The target was human lysosomal thioesterase PPT2: SYKPVIVVHGLFDSSYSFRHLLEYINETHPGTVVTVLDLFDGRESLRPLWEQVQGFREAVVPIMAKAPQGVHLICYSQGGLVCRALLSVMDDHNVDSFISLSSPQMGQYGDTDYLKWLFPTSMRSNLYRICYSPWGQEFSICNYWHDPHHDDLYLNASSFLALINGERDHPNATVWRKNFLRVGHLVLIGGPDDGVITPWQSSFFGFYDANETVLEMEEQLVYLRDSFGLKTLLARGAIVRCPMAGISHTAWHSNRTLYETCIEPWLS

The starting antibody Fv, numbered sequentially along each chain: VH: QVQLVQSGAEVKKPGSSVKVSCKASGGTFSNYAISWVRQAPGQGLEYLGYIIPIYGTANYNEKFKGRVTITADKSTSTAYMELSSLRSEDTAVYYCARGSKYFDWTPYYMDVWGQGTMVTVSS VL: DVVMTQSPLSLPVTLGQPASISCRSSQSLVHSDGNTYLYWFQQRPGQSPRRLIYKVSNRDSGVPDRFSGSGSGTDFTLKISRVEAEDVGVYYCMQGTHWPPTFGQGTKLEIK

Modelled complex:
Amino acid sequence: SYKPVIVVHGLFDSSYSFRHLLEYINETHPGTVVTVLDLFDGRESLRPLWEQVQGFREAVVPIMAKAPQGVHLICYSQGGLVCRALLSVMDDHNVDSFISLSSPQMGQYGDTDYLKWLFPTSMRSNLYRICYSPWGQEFSICNYWHDPHHDDLYLNASSFLALINGERDHPNATVWRKNFLRVGHLVLIGGPDDGVITPWQSSFFGFYDANETVLEMEEQLVYLRDSFGLKTLLARGAIVRCPMAGISHTAWHSNRTLYETCIEPWLS
Amino acid sequence: QVQLVQSGAEVKKPGSSVKVSCKASGGTFSNYAISWVRQAPGQGLEYLGYIIPIYGTANYNEKFKGRVTITADKSTSTAYMELSSLRSEDTAVYYCARGSKYFDWTPYYMDVWGQGTMVTVSS
Amino acid sequence: DVVMTQSPLSLPVTLGQPASISCRSSQSLVHSDGNTYLYWFQQRPGQSPRRLIYKVSNRDSGVPDRFSGSGSGTDFTLKISRVEAEDVGVYYCMQGTHWPPTFGQGTKLEIK
Repeated sequence: SYKPVIVVHGLFDSSYSFRHLLEYINETHPGTVVTVLDLFDGRESLRPLWEQVQGFREAVVPIMAKAPQGVHLICYSQGGLVCRALLSVMDDHNVDSFISLSSPQMGQYGDTDYLKWLFPTSMRSNLYRICYSPWGQEFSICNYWHDPHHDDLYLNASSFLALINGERDHPNATVWRKNFLRVGHLVLIGGPDDGVITPWQSSFFGFYDANETVLEMEEQLVYLRDSFGLKTLLARGAIVRCPMAGISHTAWHSNRTLYETCIEPWLS
Repeated sequence: QVQLVQSGAEVKKPGSSVKVSCKASGGTFSNYAISWVRQAPGQGLEYLGYIIPIYGTANYNEKFKGRVTITADKSTSTAYMELSSLRSEDTAVYYCARGSKYFDWTPYYMDVWGQGTMVTVSS
Repeated sequence: DVVMTQSPLSLPVTLGQPASISCRSSQSLVHSDGNTYLYWFQQRPGQSPRRLIYKVSNRDSGVPDRFSGSGSGTDFTLKISRVEAEDVGVYYCMQGTHWPPTFGQGTKLEIK
């Protein structure tokens, strides 16, 4: 039989968005137990990401306990950051495939309708004033805001991303790295037509330098220092990169070609 | 510098399939997008789809209704385009084109083009 | 699909005179990353297309200075400051901002 699948949704999202993905899994892997976690839905997805990680951890423990052979994670958008942190803080997780579905793994530096809704007068050039304040860090989207032109503020103020990336000292960093490295495969999915994740290469651990030139994963300091295990995973052959053009941000979990190409092979 | 060399002209009957090859020489192949574009006689250009060989990811223009398949063989630096259920309106020159590295820009950059492959579909 | 409309479709020009080709898109070509993925290709008789201009205004290596691109949003222009005999051919605009990429109909440039 197939390993159970746990699905973690993104910002302003809920479990119902994954209906098509559930359908595809049922067609190709009949009998697979799929759980779409119904936590931090809608507006609750704005709560600090560490709070979300704690809540999702509590939800996944019994699922993992019932599946000693392992589980798979499919984590969409903001949910991919929740899942990466989860894999770092759980010393007993049994995740085989961590499938990151268009997630801002190295951060976000893009104007979105969500940001304009939250902060109506903001632009990406001035949002650092809000996000890199104690008040701003109480919002999940600011927990992974990454302004390449204010890296010093990011390093000092980020309560989440700078920590899970090992960009700022933390007493648990070594343990977090060890825990994350127990994952079987890291499957990175994204593409240039996403329209929300900026740069779209953030889904592959790429990101802007100070001139807004995108540097790929292998050029990032966090990779070169192997601060949370990316270099080790790549050397082990455990990182799968699956870029696909032609898919908008809301369509990643409802595109059959994407599912068959990038997700299905990893749901053993 | 990099050069894309395509397979030779083909004459096909309606309902059959054609597979056109595109071999890269003089440069790197696998981490660049390889696009396919066609041009009917006396007509404009029409995008078919692409592949990124190092990742094996491909996507297609929906106008071809699942008739097109694009593949790559990294060991021979060769991309392939197969078009099935051929119709007379598929008579065209088929071009492959290389884009920038997938991380630099979009896969549609198409800075280097093959010489073209004439496919004639006639009864 | 984004519709790309070129004007004129036929452009007879006297040698040494300027030429201008218009390209309009049915949607904005400004990408979420702030770039505009509008390209110009030249196809000389019997040859494969050759890219001239990428991202609205950037000339490719080996493209003469007499070619220039401009525009924003939905309206774009390719200009040739002084047409030469070697410029005969068909010119296509193409957008790469929206899936799938789409081409204009082409503009046939001829010497009068």

All structures were computer models, and all effects on binding were predicted from them rather than measured.

## Round 1

Heavy-chain I54E + light-chain H98Y replaced two residues that had no consistent contact with PPT2. The variant was predicted to lower affinity and was dropped. It could not be placed reliably on the target, so no contact explained the loss.

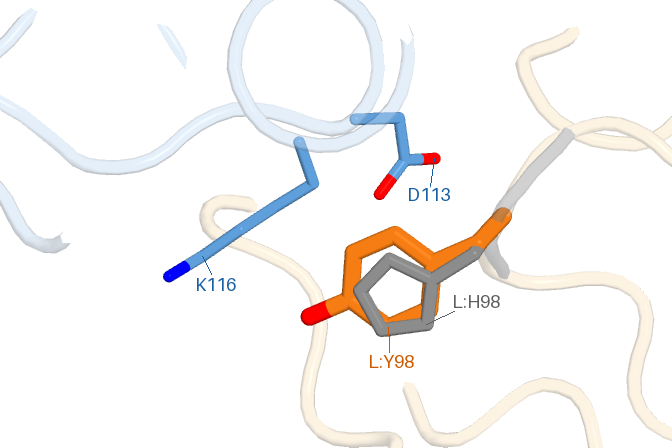
Light-chain H98Y with the parent overlaid on the new pose, showing the old side chain in gray, the new in orange, and target D113 and K116 in blue. Dashes in these pictures mark polar contacts in a single prediction; the text goes by what most predictions agree on, which may be fewer bonds.

## Round 2

Heavy-chain W105S + light-chain H98Y also altered residues without a steady partner. With these changes, the antibody ended up a weaker predicted binder, and the parent sequence stood. Its placement was again too uncertain to interpret, although the shared H98Y fell under suspicion.

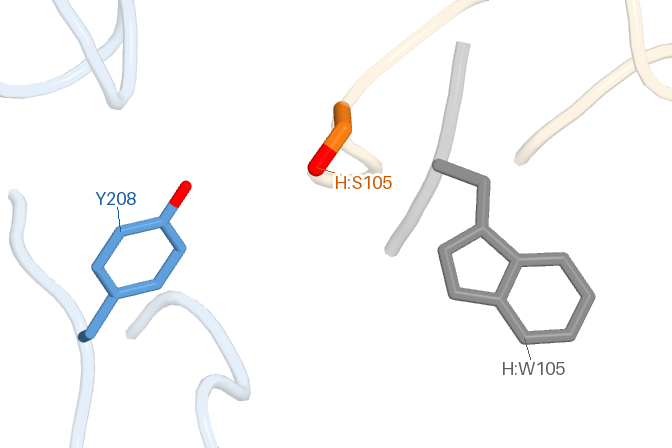
Heavy-chain W105S near target Y208, with the parent overlaid on the new pose.

## Round 3

Heavy-chain Y102W + light-chain H31R changed a CDR-H3 tyrosine lying against target P243 and a CDR-L1 histidine hydrogen-bonded to the backbone of target P192. Set against the parent sequence, the variant showed far superior predicted binding and replaced it.

The tryptophan reached target W200 and F204 as well as P243. The arginine kept the backbone bond and added a salt bridge to target D193, while neighboring light-chain S32 gained hydrogen bonds to target D111 and T198. Broader aromatic packing and charge pairing could both have helped.

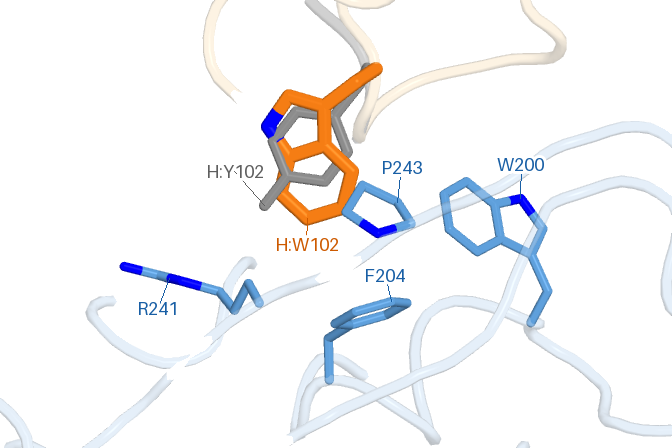
Heavy-chain Y102W among target W200, F204, R241 and P243.

## Round 4

In heavy-chain W105S + light-chain R31H + light-chain H98Y, the old tryptophan had grazed target W200, the arginine had engaged P192 and D193, and the histidine had no regular partner. The variant was classed as probably affinity-lowering in the models and was set aside.

The serine's backbone bonded to target W200, but light-chain position 31 lost its salt bridge. That loss was a plausible, unproven cause.

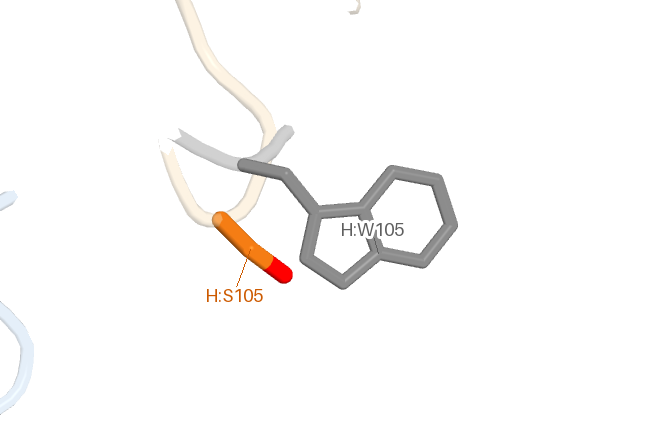
Heavy-chain W105S, with no target residue close enough to show.

## Round 5

Heavy-chain A33Y + I54E + W105S changed three residues of which only W105 touched the target, lightly, at W200. The antibody emerged as a much stronger predicted binder and became the parent sequence.

The tyrosine packed against target A245, the glutamate found no steady partner, and the serine brushed target P192 and W200. Filling space beside A245 or shedding a poorly used bulky ring may have helped, but no change was tested alone. Both I54E and W105S had fared badly beside light-chain H98Y, so their company evidently mattered.

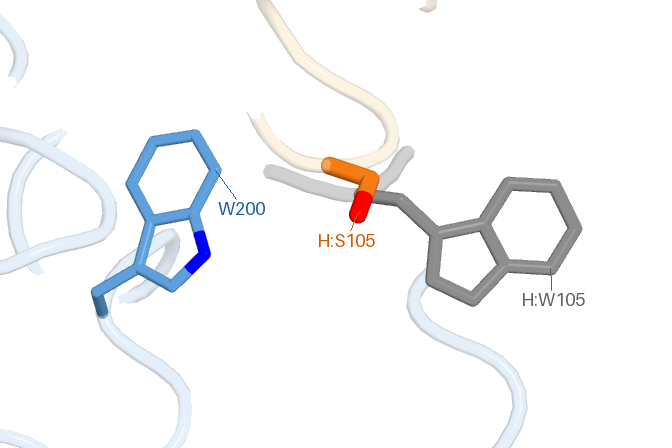
Heavy-chain W105S beside target W200.

## Round 6

Heavy-chain W102I replaced the ring that rested on target W200, F204, R241 and P243. Computed binding was about level with that of the parent sequence, which was retained.

Isoleucine only skimmed W200 and P243, but heavy-chain F103 now packed against target W200 and F204. The neighbor apparently compensated, suggesting that this patch could be covered in more than one way.

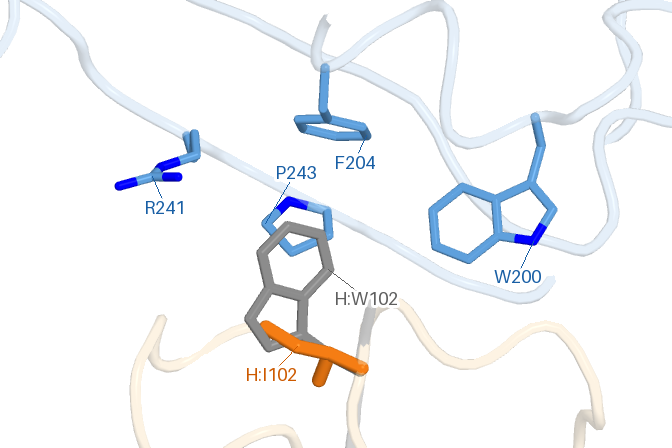
Heavy-chain W102I among target W200, F204, R241 and P243.

## Round 7

Heavy-chain Y33M exchanged the CDR-H1 tyrosine lying against target A245. The change was predicted to preserve affinity and was not adopted.

Methionine scarcely reached A245, while light-chain S32 gained packing against target T112 and T198. Either those gains offset the loss, or the tyrosine's contact contributed little.

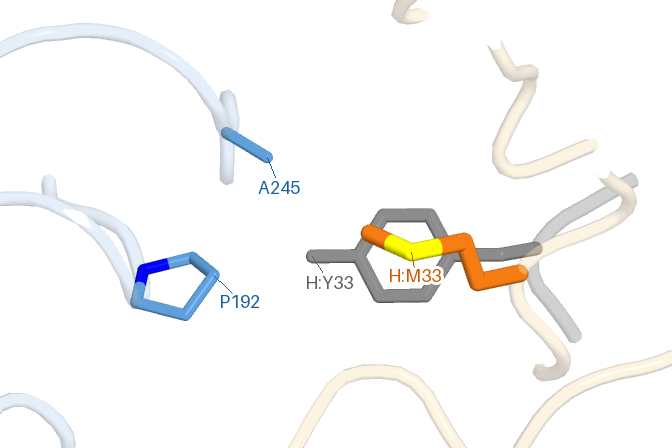
Heavy-chain Y33M near target P192 and A245.

## Round 8

Light-chain S32Y + H98R replaced a serine hydrogen-bonded to target D111 and T198 and a histidine without lasting contacts. The modelled antibody ended up binding much like the parent sequence, which stayed in place.

The tyrosine gave up both bonds and lay against target G195 and V196, while the arginine found no partner. Light-chain D33 also lost its bond to target R124. New packing seemed to balance the lost polar contacts.

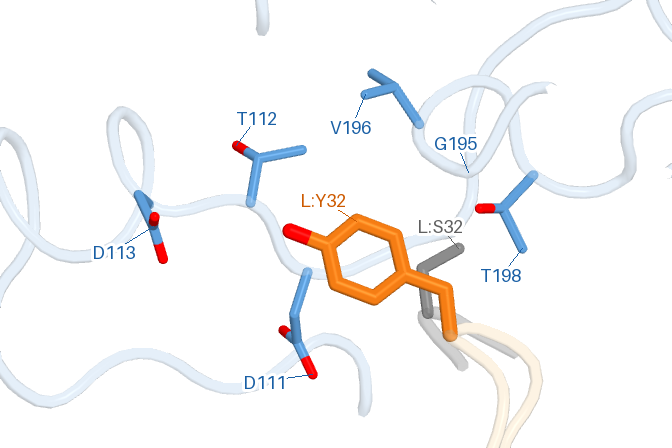
Light-chain S32Y among target D111, T112, D113, G195, V196 and T198.

## Round 9

Light-chain H98Q changed only the CDR-L3 histidine, which had no steady hold on PPT2. Compared with the parent sequence, predicted binding was slightly superior, and the change was carried forward.

Glutamine made no consistent contact either. Light-chain S32 gained packing against target T198, so the small benefit may have been indirect.

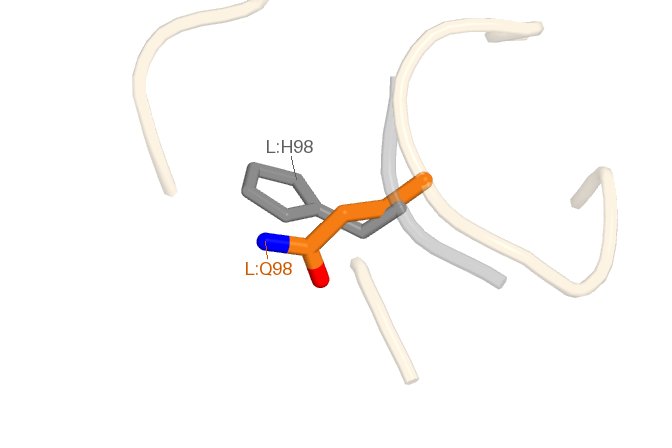
Light-chain H98Q, with no target residue near enough to draw.

## Round 10

Heavy-chain M110F + light-chain Q98Y put aromatic rings at two positions lacking stable target contacts. The variant was computed to be affinity-preserving and was not kept.

Neither ring engaged PPT2, which probably explained the indifference. Tyrosine at light-chain position 98 was thus tolerable in this setting.

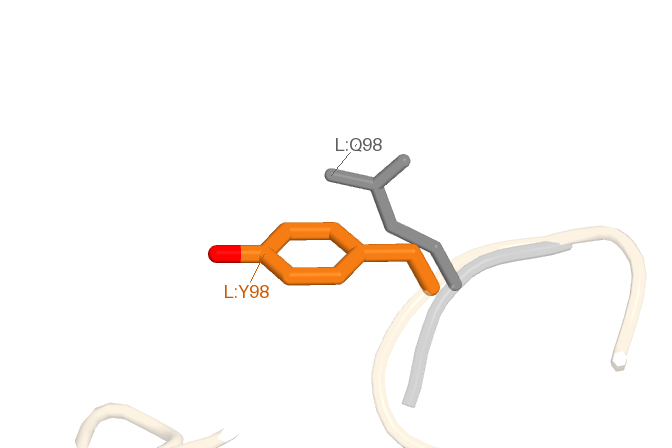
Light-chain Q98Y, with no target residue within drawing range.

## Round 11

Heavy-chain T57I replaced a CDR-H2 threonine that hydrogen-bonded to the backbone of target P243 and packed against P243 and M244. With isoleucine, the antibody was expected to bind about as well as the parent sequence, so threonine stayed.

The hydrogen bond disappeared and packing extended to target C242, while heavy-chain F103 lost packing against target Q201, V214 and L215. The added nonpolar contact may have covered these costs.

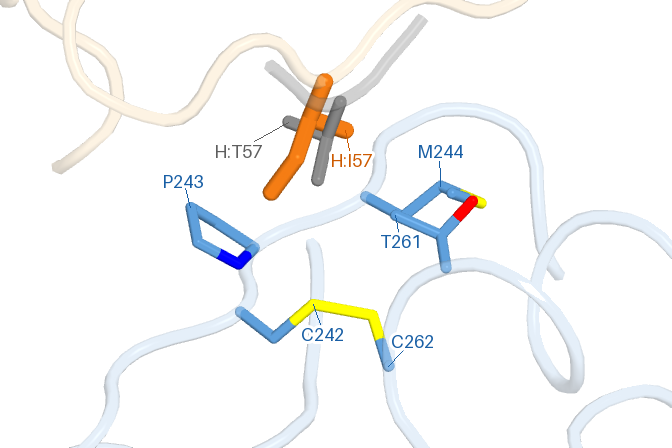
Heavy-chain T57I near target C242, P243, M244, T261 and C262.

## Round 12

Heavy-chain Y109G + light-chain Q98Y changed two residues with no regular target partners. Predicted binding was essentially indistinguishable from that of the parent sequence, which remained.

The glycine made no steady contact, and the new tyrosine only grazed target D193. The ring at heavy-chain position 109 appeared dispensable.

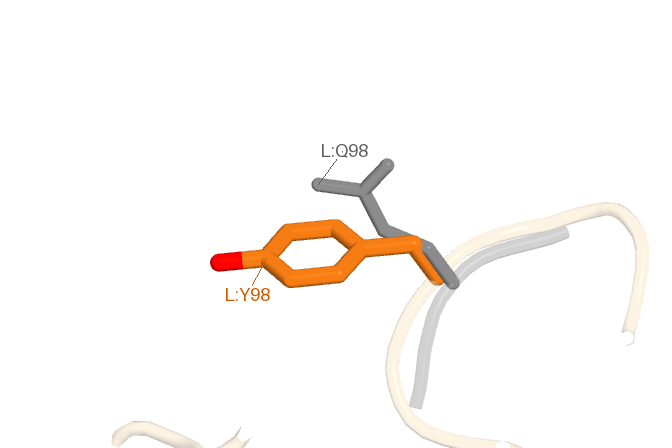
Light-chain Q98Y, with no target residue close enough to include.

## Round 13

Heavy-chain K101R altered a CDR-H3 lysine that had no persistent contact. The models classed it as affinity-preserving, and lysine was retained.

Arginine formed a salt bridge with target E216, but heavy-chain S105 lost a hydrogen bond to target Q201, and packing shifted elsewhere. Those losses, or the cost of stripping water from two charges, may have cancelled the gain.

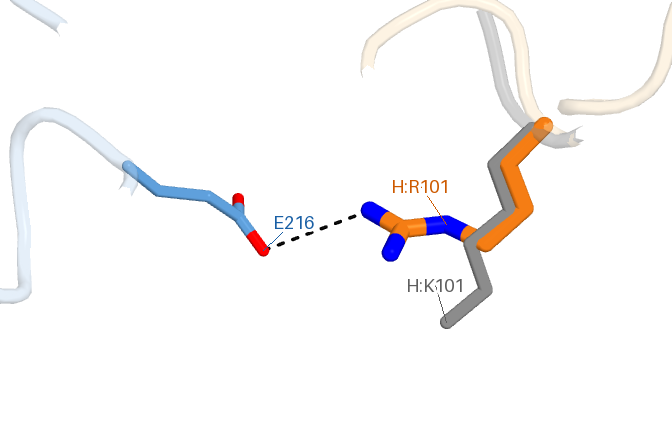
Heavy-chain K101R beside target E216.

## Round 14

Light-chain D33S + Q98Y replaced an aspartate whose backbone bonded to target R124 and a glutamine without a steady partner. The antibody came out a weaker predicted binder, and the parent sequence stood.

Serine kept the backbone bond, and tyrosine brushed target D193. Heavy-chain F103 lost the same packing as in round 11, where no net penalty had appeared. Because Q98Y had been tolerated twice, removing a negative charge near target R124 was the likelier cause, though it was not tested alone.

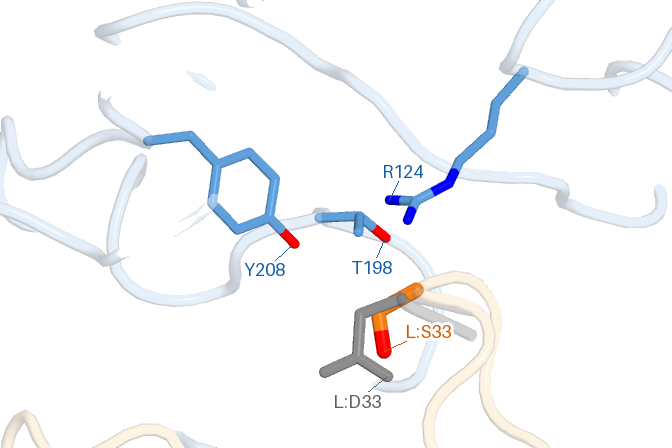
Light-chain D33S near target R124, T198 and Y208.

## The resulting design

The best design was that of round 9, with heavy-chain A33Y + I54E + Y102W + W105S and light-chain H31R + H98Q. Its interface was modelled with confidence, and it was predicted to bind far better than the starting antibody.

Its sequence: VH: QVQLVQSGAEVKKPGSSVKVSCKASGGTFSNYYISWVRQAPGQGLEYLGYIIPEYGTANYNEKFKGRVTITADKSTSTAYMELSSLRSEDTAVYYCARGSKWFDSTPYYMDVWGQGTMVTVSS VL: DVVMTQSPLSLPVTLGQPASISCRSSQSLVRSDGNTYLYWFQQRPGQSPRRLIYKVSNRDSGVPDRFSGSGSGTDFTLKISRVEAEDVGVYYCMQGTQWPPTFGQGTKLEIK

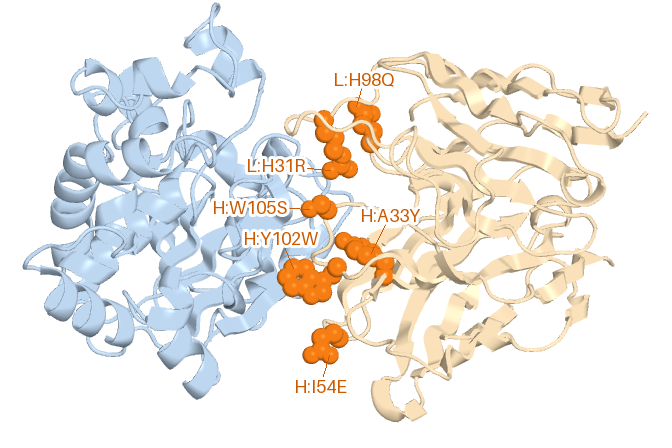
The final complex, with PPT2 in pale blue, the antibody in pale orange and the changed side chains as orange spheres.

The predictions favored nonpolar and aromatic cover for two target regions. Heavy-chain W102 and F103 covered the surface around target W200, Q201 and F204, with isoleucine an acceptable substitute at 102. Heavy-chain Y33, Y50, I52 and Y55 lined target R241 to A245, whose backbone made hydrogen bonds with heavy-chain Y50, T57 and N59. Small, polar serine at heavy-chain 105 fitted beside target Q201.

At the target's polar loops, the predictions appeared to favor complementary charge: light-chain arginine at 31 facing target D193, which heavy-chain Y108 and light-chain W99 also contacted, and light-chain aspartate at 33 near target R124. Light-chain position 32 accepted either a hydrogen-bonding serine or a packing tyrosine.

The changes to avoid, on evidence from combined variants, were removal of either charge and, less certainly, tyrosine at light-chain 98, which never appeared in an improved design. Glutamine there was slightly favored over the original histidine.